Residue by residue: a nanobody against an alkaline-shock protein

The target is an alkaline-shock protein from Erysipelotrichaceae, possibly a single domain of it, and the binder is a nanobody of 113 residues. Every structure and outcome here is a structure model's prediction, and none has been tested at the bench. Residues are numbered sequentially along each chain shown.

Target sequence: MAQEYIAMNTKEKGLVALSTEVFSSIAAVCVEEDQAVELADKKAFKNAIQSKVVNDRLHIIVNVKVKYNSNVPDVASNLQRKIYENIKHMCDIEPEEIDIRVIGFDFKE

Starting binder sequence: DVQLQASGGGSVQAGGSLRLSCVASQNLSSLSIMGWYRQVPGSQRERVALIVRDVTDYAGSVEGRFTISRDNAKNSIYLQMNNLKPEDSAVYYCRALGSGNYWGQGTQVTVSS

In the predicted complex, the binder sits over two helical stretches of the target and the strand and loops beside them. From CDR1, Ser32 rests against target Val29, while Ile33 fills a greasy patch made by target Ile26, Val29 and Met90 along with Asn86. In CDR2, Val52 lies on target Ser25 and Ile26, its backbone hydrogen-bonding to Ser25. Arg53 forms a salt bridge with target Glu32, Val55 covers target Glu21, Val22 and Ser25, and Asp57 hydrogen-bonds to the backbone of target Ser19. In CDR3, Arg95 reaches the backbone of target His89, and Leu97 nestles among target Asn86, His89 and Met90. The framework helps too: Tyr37 and Arg47 hydrogen-bond to the backbone of target Met90 and Cys91, and Glu46 lies against target Lys13.

Each design below is compared with the parent sequence. That is the starting binder at first, and any design predicted to do better takes its place.

The first design puts isoleucine in place of Arg95, in CDR3. Mutant: isoleucine for Arg95; predicted classification: strongly affinity-reducing. In the parent sequence, the Arg95 side chain hydrogen-bonds to the backbone of target His89 and also lies against His89 and Met90. Isoleucine is greasy but cannot make that hydrogen bond, which probably contributes to the loss. The model gives no reliable placement for the new complex, so its contacts cannot be read. The parent sequence stays.

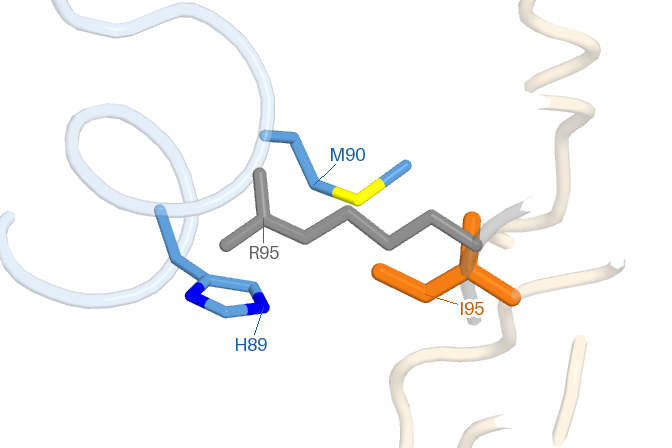
Isoleucine (orange) in place of the binder's Arg95 (gray), with target His89 and Met90 in blue. Throughout, dashed lines are the polar contacts of just the one model drawn; the text counts only contacts that most of the models share.

The next design carries two replacements: alanine in place of Ser32 in CDR1, and leucine in place of Arg53 in CDR2. Benchmarked against the parent sequence, it is predicted to rank far lower for binding. Ser32 touches target Val29, and Arg53 holds the salt bridge to target Glu32. Leucine has no charge to offer Glu32, a likely part of the problem, but the two changes come together and the predicted pose is too uncertain to divide the blame. The parent sequence stays.

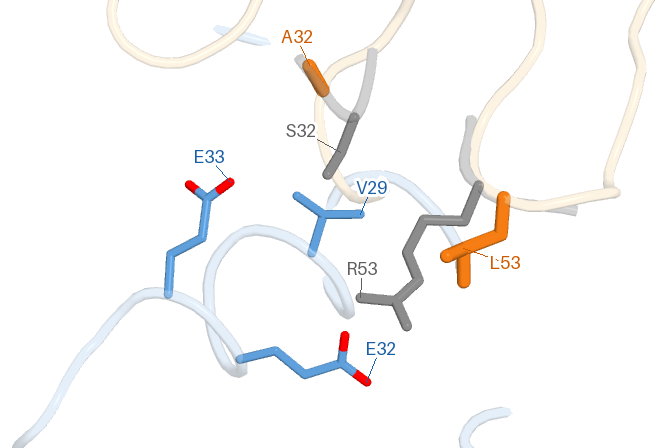
Alanine for Ser32 and leucine for Arg53, laid onto the parent's pose, with target Val29, Glu32 and Glu33.

Now glutamate takes the place of Asn101, in CDR3. For binding to the target, this replacement is predicted to be neutral. Asn101 only grazes target His89, and so does the glutamate. A side chain with so little contact probably has little to lose or gain here, even when its charge changes. With no predicted advantage, the design is not carried forward.

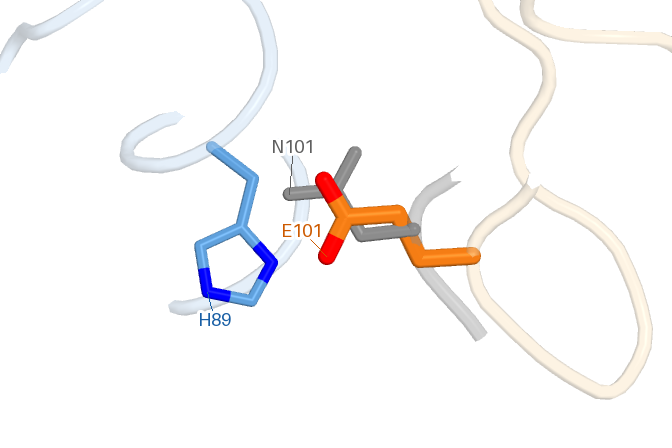
Glutamate in place of Asn101, near target His89.

Two CDR2 replacements follow: isoleucine in place of Val52 and asparagine in place of Asp57. The design is predicted to bind the target more avidly than its parent. Isoleucine stays on target Ser25 and Ile26, although the backbone hydrogen bond to Ser25 is no longer seen. Asparagine gives up Asp57's contact with target Leu18 and its hydrogen bond to the backbone of Ser19, and settles against target Val22. The slightly larger greasy side chain at 52 may help, but the pair was not separated, and the lost hydrogen bonds leave the gain only partly explained. This design becomes the parent sequence.

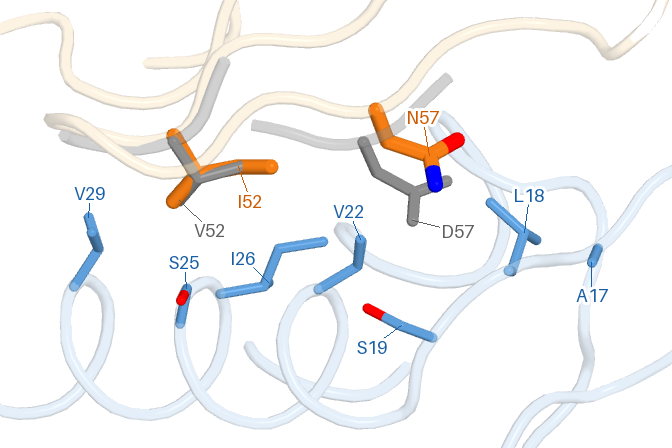
Isoleucine for Val52 and asparagine for Asp57, with target Ala17, Leu18, Ser19, Val22, Ser25, Ile26 and Val29.

The next design has leucine in place of Ile33 in CDR1 and methionine in place of Leu50 in CDR2. With these replacements, the predicted association with the target seems to deteriorate badly. Ile33 had touched target Ile26, Val29, Asn86 and Met90; Leu33 meets only Ser25 and Ile26. Position 50 makes slight contact both before and after. The whole binder also shifts to a different pose, so even like-for-like greasy swaps may disturb this packing, though neither can be blamed alone. The parent sequence stays.

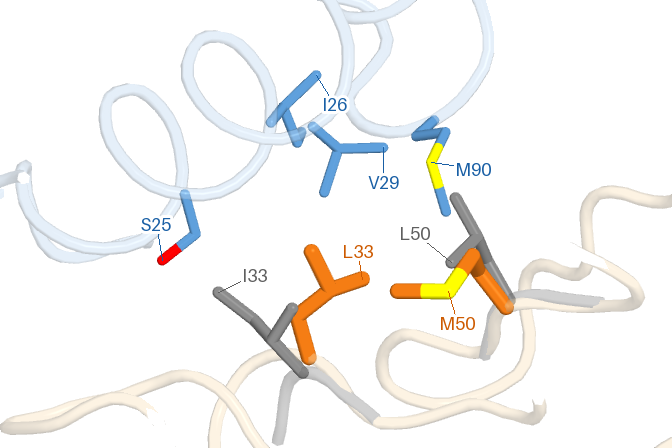
Leucine for Ile33 and methionine for Leu50 in the new pose, with target Ser25, Ile26, Val29 and Met90.

Here lysine replaces Ile52 and leucine replaces Val55, both in CDR2. Mutant: lysine for Ile52 with leucine for Val55; predicted classification: strongly affinity-reducing. Ile52 covers target Ser25 and Ile26, and Val55 covers Glu21, Val22 and Ser25. Placing a charged lysine beside greasy Ile26 is a plausible cost, but the leucine may matter as well, and the model finds no dependable pose. The parent sequence stays.

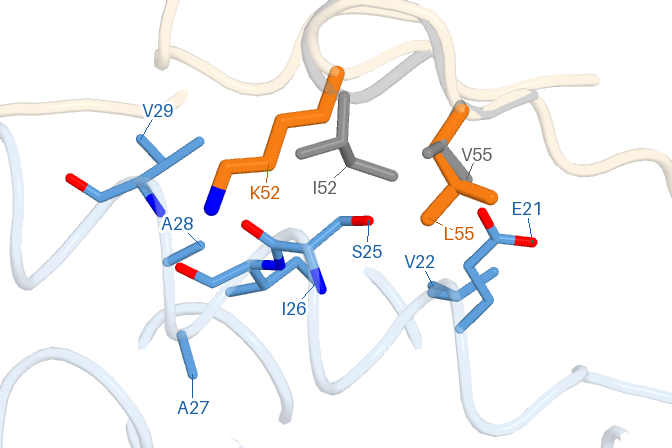
Lysine for Ile52 and leucine for Val55, laid onto the parent's pose, with target Glu21, Val22, Ser25, Ile26, Ala27, Ala28 and Val29.

In CDR1, phenylalanine now stands in place of Ser30. Benchmarked against the parent sequence, this design is predicted to rank far lower for binding. Ser30 makes only slight contact with target Glu33. A bulky aromatic ring is probably a poor neighbor for that charged side chain, but no trustworthy pose is available to show what happens. The parent sequence stays.

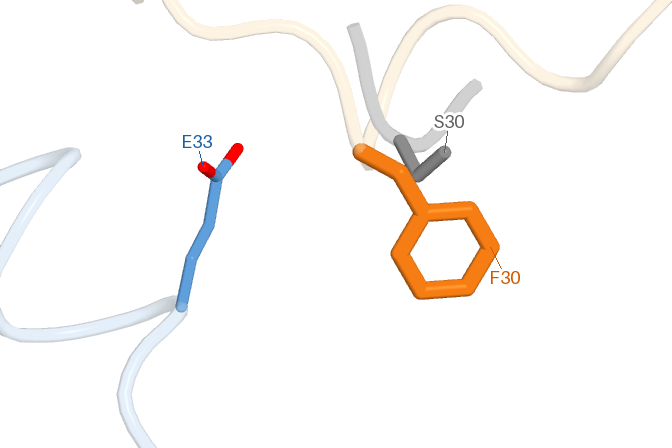
Phenylalanine in place of Ser30, laid onto the parent's pose, with target Glu33.

The next pair is leucine in place of Gly35, in CDR1, and histidine in place of Arg53. For binding to the target, the combination is predicted to be strongly detrimental. Gly35 had brushed target Met90, and Leu35 brushes Val29 instead. Arg53 loses its salt bridge with target Glu32, and His53 ends up against Val16 in a different pose. Losing that charge pairing probably hurts, but the added bulk at 35 could also have moved the binder. The parent sequence stays.

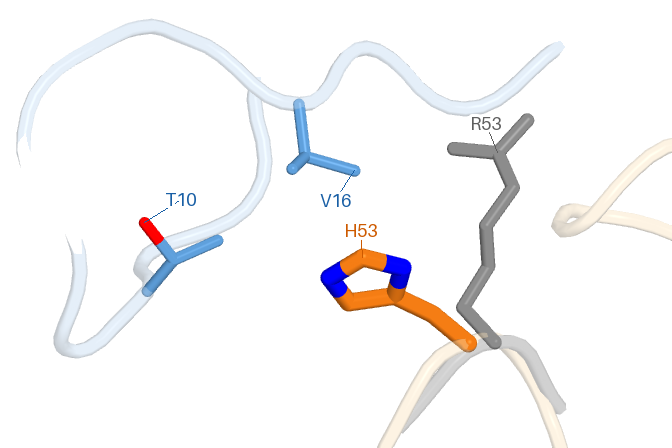
Histidine in place of Arg53 in the new pose, with target Thr10 and Val16.

Next come tyrosine in place of Asn57 in CDR2 and phenylalanine in place of Leu97 in CDR3. This design is predicted to bind the target less avidly than its parent. Asn57 had rested on target Val22, whereas Tyr57 lies on His89 and Met90. Leu97 had occupied the site formed by Asn86, His89 and Met90, whereas Phe97 moves to Ala28, Val29 and Glu32. Two larger aromatic side chains may simply not fit the old arrangement, since the binder takes up another pose. The parent sequence stays.

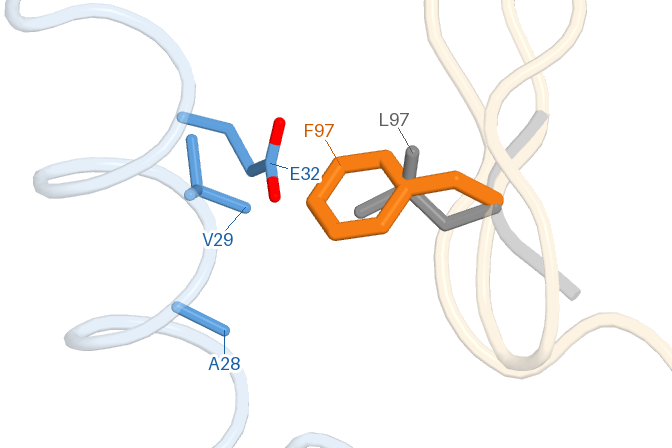
Phenylalanine in place of Leu97 in the new pose, with target Ala28, Val29 and Glu32.

Two CDR1 replacements come next: alanine in place of Leu28 and arginine in place of Ser32. With them, the association with the target is predicted to improve. Arg32 keeps the contact with target Val29 and adds a salt bridge to Glu32, the most likely source of the gain. Position 28 has no steady target contact before or after, though its contribution was not isolated. Arg53 also gains contact with target Phe45, while Ile33 gives up Ile26 and Asn86. This design becomes the parent sequence.

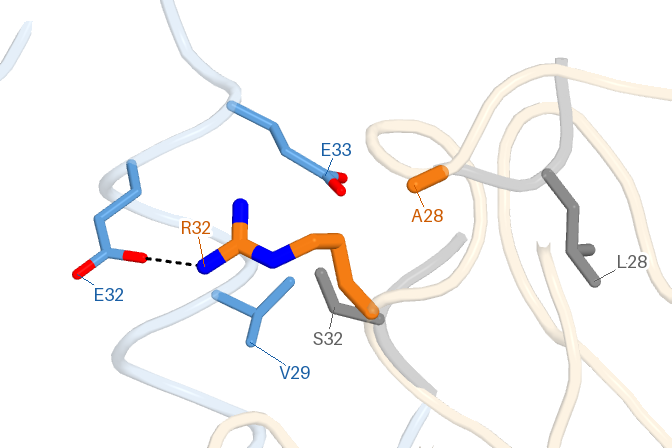
Arginine for Ser32 and alanine for Leu28, with target Val29, Glu32 and Glu33.

Now alanine replaces Arg32 and leucine replaces Arg53. Mutant: alanine for Arg32 with leucine for Arg53; predicted classification: strongly affinity-reducing. Both arginines form salt bridges with target Glu32, and both bridges disappear. Ala32 finds no steady partner, and Leu53 makes only light contact with target Met8, Val16 and Leu18 in a changed pose. Removing two positive charges facing an acidic residue is a reasonable explanation. The parent sequence stays.

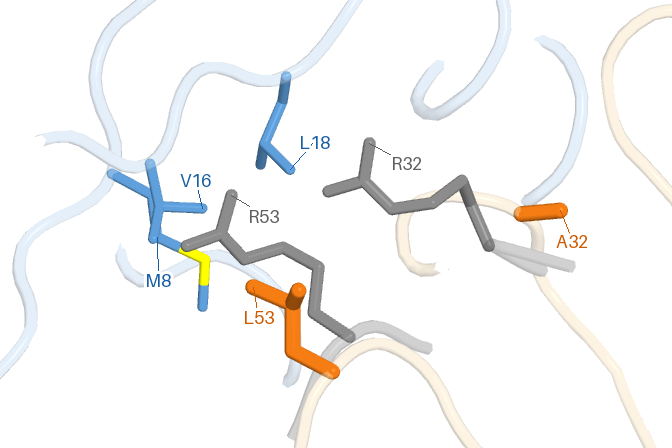
Alanine for Arg32 and leucine for Arg53 in the new pose, with target Met8, Val16 and Leu18.

A single replacement, tyrosine in place of Arg53, comes next. Benchmarked against the parent sequence, it is predicted to rank far lower for binding. Tyr53 is not short of contacts: it touches target Ala28, Val29 and Glu32, and hydrogen-bonds to Glu32. Still, it loses the salt bridge and the contact with Phe45. The hydrogen bond apparently does not make up for the missing charge. The parent sequence stays.

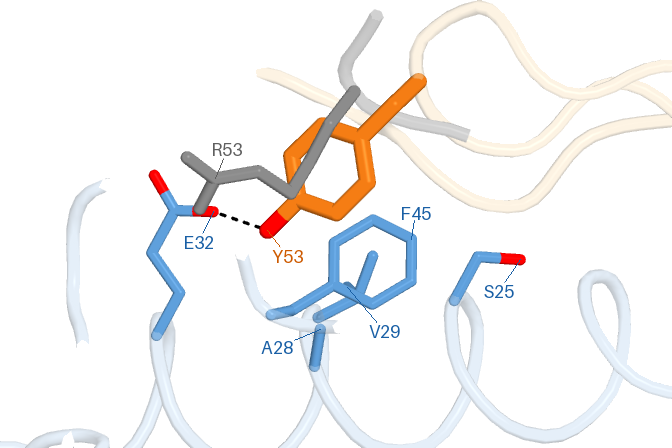
Tyrosine in place of Arg53, with target Ser25, Ala28, Val29, Glu32 and Phe45.

This design has leucine in place of Ile52 and valine in place of Leu97. For binding to the target, the pair is predicted to be strongly detrimental. Ile52 had sat on target Ser25 and Ile26, but Leu52 lies on Met90. Leu97 had sat among Asn86, His89 and Met90, but Val97 lies on Ser25. All four side chains are greasy, so shape and size probably matter here, and the pose changes as a whole. The parent sequence stays.

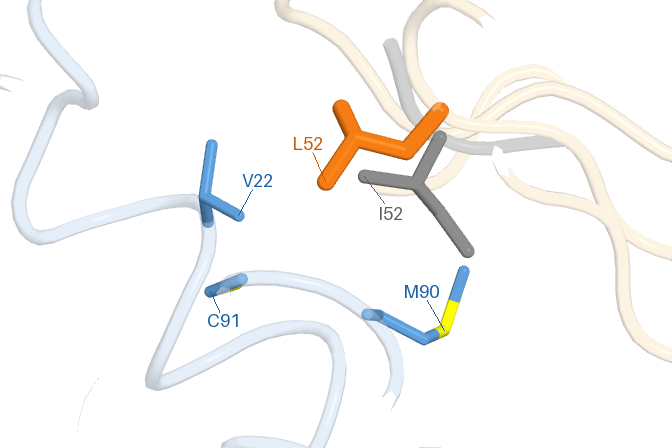
Leucine in place of Ile52 in the new pose, with target Val22, Met90 and Cys91.

Isoleucine now takes the place of Arg32 alone. The design is predicted to bind the target less avidly than its parent. Ile32 keeps the contact with target Val29 but loses the salt bridge to Glu32, and Arg53 lets go of Val29 and Phe45. Greasy contact alone does not seem to replace the charge at this position. The parent sequence stays.

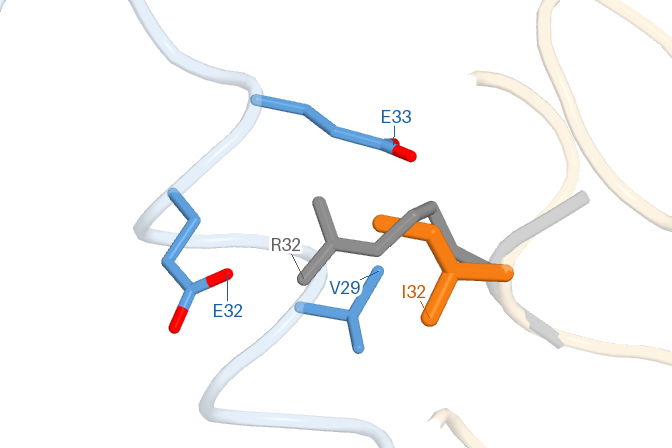
Isoleucine in place of Arg32, with target Val29, Glu32 and Glu33.

Still in CDR1, alanine stands in place of Met34. With this replacement, the association with the target is predicted to improve. Both side chains only graze target Met90, so the direct contacts do not explain the gain. The one recorded difference is elsewhere, where Asn101 now rests against target His89. This design becomes the parent sequence.

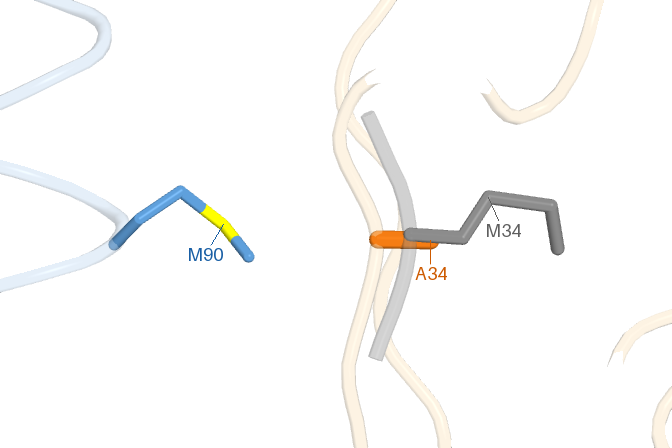
Alanine in place of Met34, with target Met90.

Phenylalanine then replaces both Arg53 and Leu97. Mutant: phenylalanine for Arg53 and for Leu97; predicted classification: strongly affinity-reducing. Arg53 touches target Val29, Glu32 and Phe45 and holds its salt bridge, while Leu97 fills the site at Asn86, His89 and Met90. Phenylalanine cannot supply the charge, but the model settles on no clear pose, and the two effects remain mixed. The parent sequence stays.

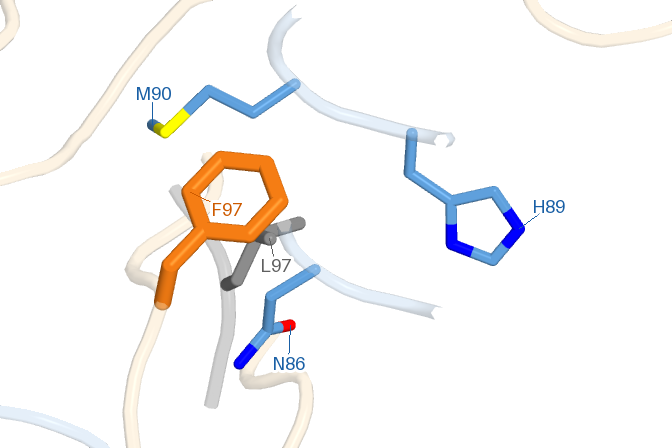
Phenylalanine in place of Leu97, with target Asn86, His89 and Met90.

Alanine in place of Arg32 and leucine in place of Arg53 return, now on the newer parent sequence. Benchmarked against it, the design is predicted to rank far lower for binding. This time Ala32 and Leu53 both still touch target Val29, and Arg47 gains contact with Cys91. What is missing is both salt bridges to Glu32, which again points to charge as the likely loss. The parent sequence stays.

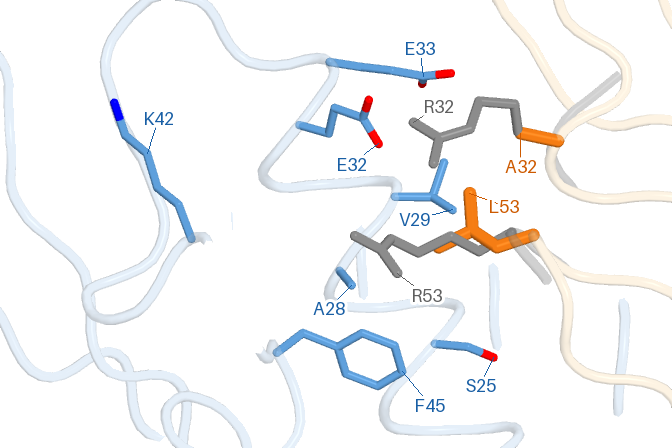
Alanine for Arg32 and leucine for Arg53, with target Ser25, Ala28, Val29, Glu32, Glu33, Lys42 and Phe45.

Next, serine replaces Ile52 and phenylalanine replaces Arg95. For binding to the target, the pair is predicted to be strongly detrimental. Serine is small and polar where Ile52 had covered target Ser25 and Ile26, and phenylalanine cannot repeat Arg95's side-chain hydrogen bond to the backbone of His89. Either loss could matter, and the model offers no firm pose to separate them. The parent sequence stays.

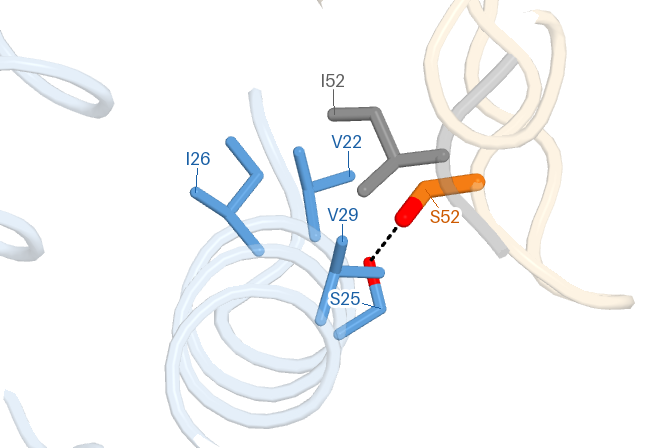
Serine in place of Ile52, with target Val22, Ser25, Ile26 and Val29.

Finally, phenylalanine replaces Arg32 and leucine replaces Arg95. This design is predicted to bind the target far less avidly than its parent. Phe32 only skims target Val29 and Glu33, without the salt bridge to Glu32. Leu95 keeps Met90 but loses His89 and the hydrogen bond to its backbone. Contacts made by Arg53, Val55 and Leu97 thin out as well. Two polar anchors vanish together, a likely but unseparated cause. The parent sequence stays.

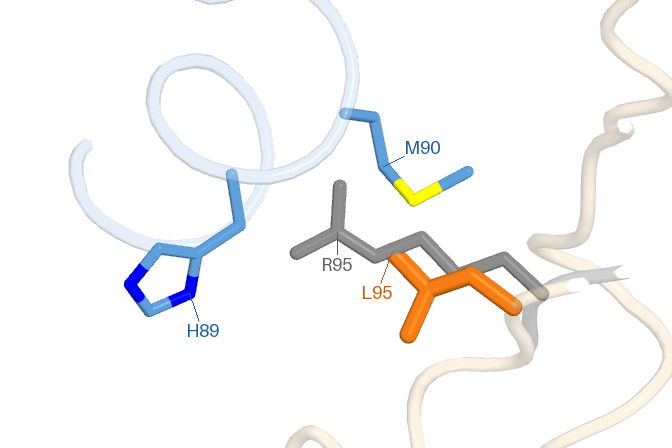
Leucine in place of Arg95, with target His89 and Met90.

The overall best is therefore the design with alanine in place of Met34, which also carries Ala28, Arg32, Ile52 and Asn57. It is predicted to bind far better than the starting binder.

Final binder sequence: DVQLQASGGGSVQAGGSLRLSCVASQNASSLRIAGWYRQVPGSQRERVALIIRDVTNYAGSVEGRFTISRDNAKNSIYLQMNNLKPEDSAVYYCRALGSGNYWGQGTQVTVSS

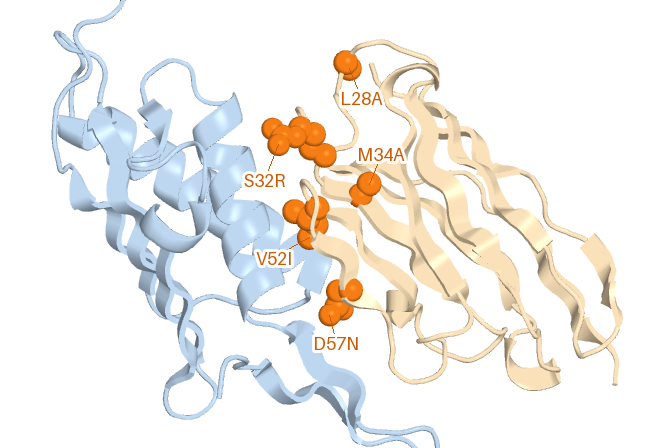
The whole final complex, with the target in pale blue, the binder in pale orange and the side chains that differ from the start as orange spheres.

What does this target want from a binder? The predictions favor positive charge facing target Glu32. Arginine at 53 is the clearest case: tyrosine alone is predicted to be much worse, and leucine, histidine and phenylalanine fare badly in combinations. Arginine at 32 adds a second salt bridge, and isoleucine there is predicted to be worse. At 95, the predictions favor arginine, which reaches the backbone of target His89; isoleucine alone costs a great deal, and phenylalanine and leucine do poorly in pairs.

Between these polar anchors, the predictions favor well-fitted greasy side chains: isoleucine at 33 and 52, valine at 55 and leucine at 97. The evidence is softer here, because every replacement tried at these positions came with another. Asparagine at 57 belongs to a favorable pair, but its own share is unknown. Alanine at 34 is favored for reasons the contacts do not show, and position 101 tolerates glutamate without apparent gain.

The predictions advise against trading the arginines for greasy or aromatic side chains, even when these still touch the target. They also advise against phenylalanine at 30 and, more tentatively, against lysine or serine at 52 and added bulk at 35. More contact is not always better: what counts in these predictions is charge where the target is acidic and a close fit where it is greasy.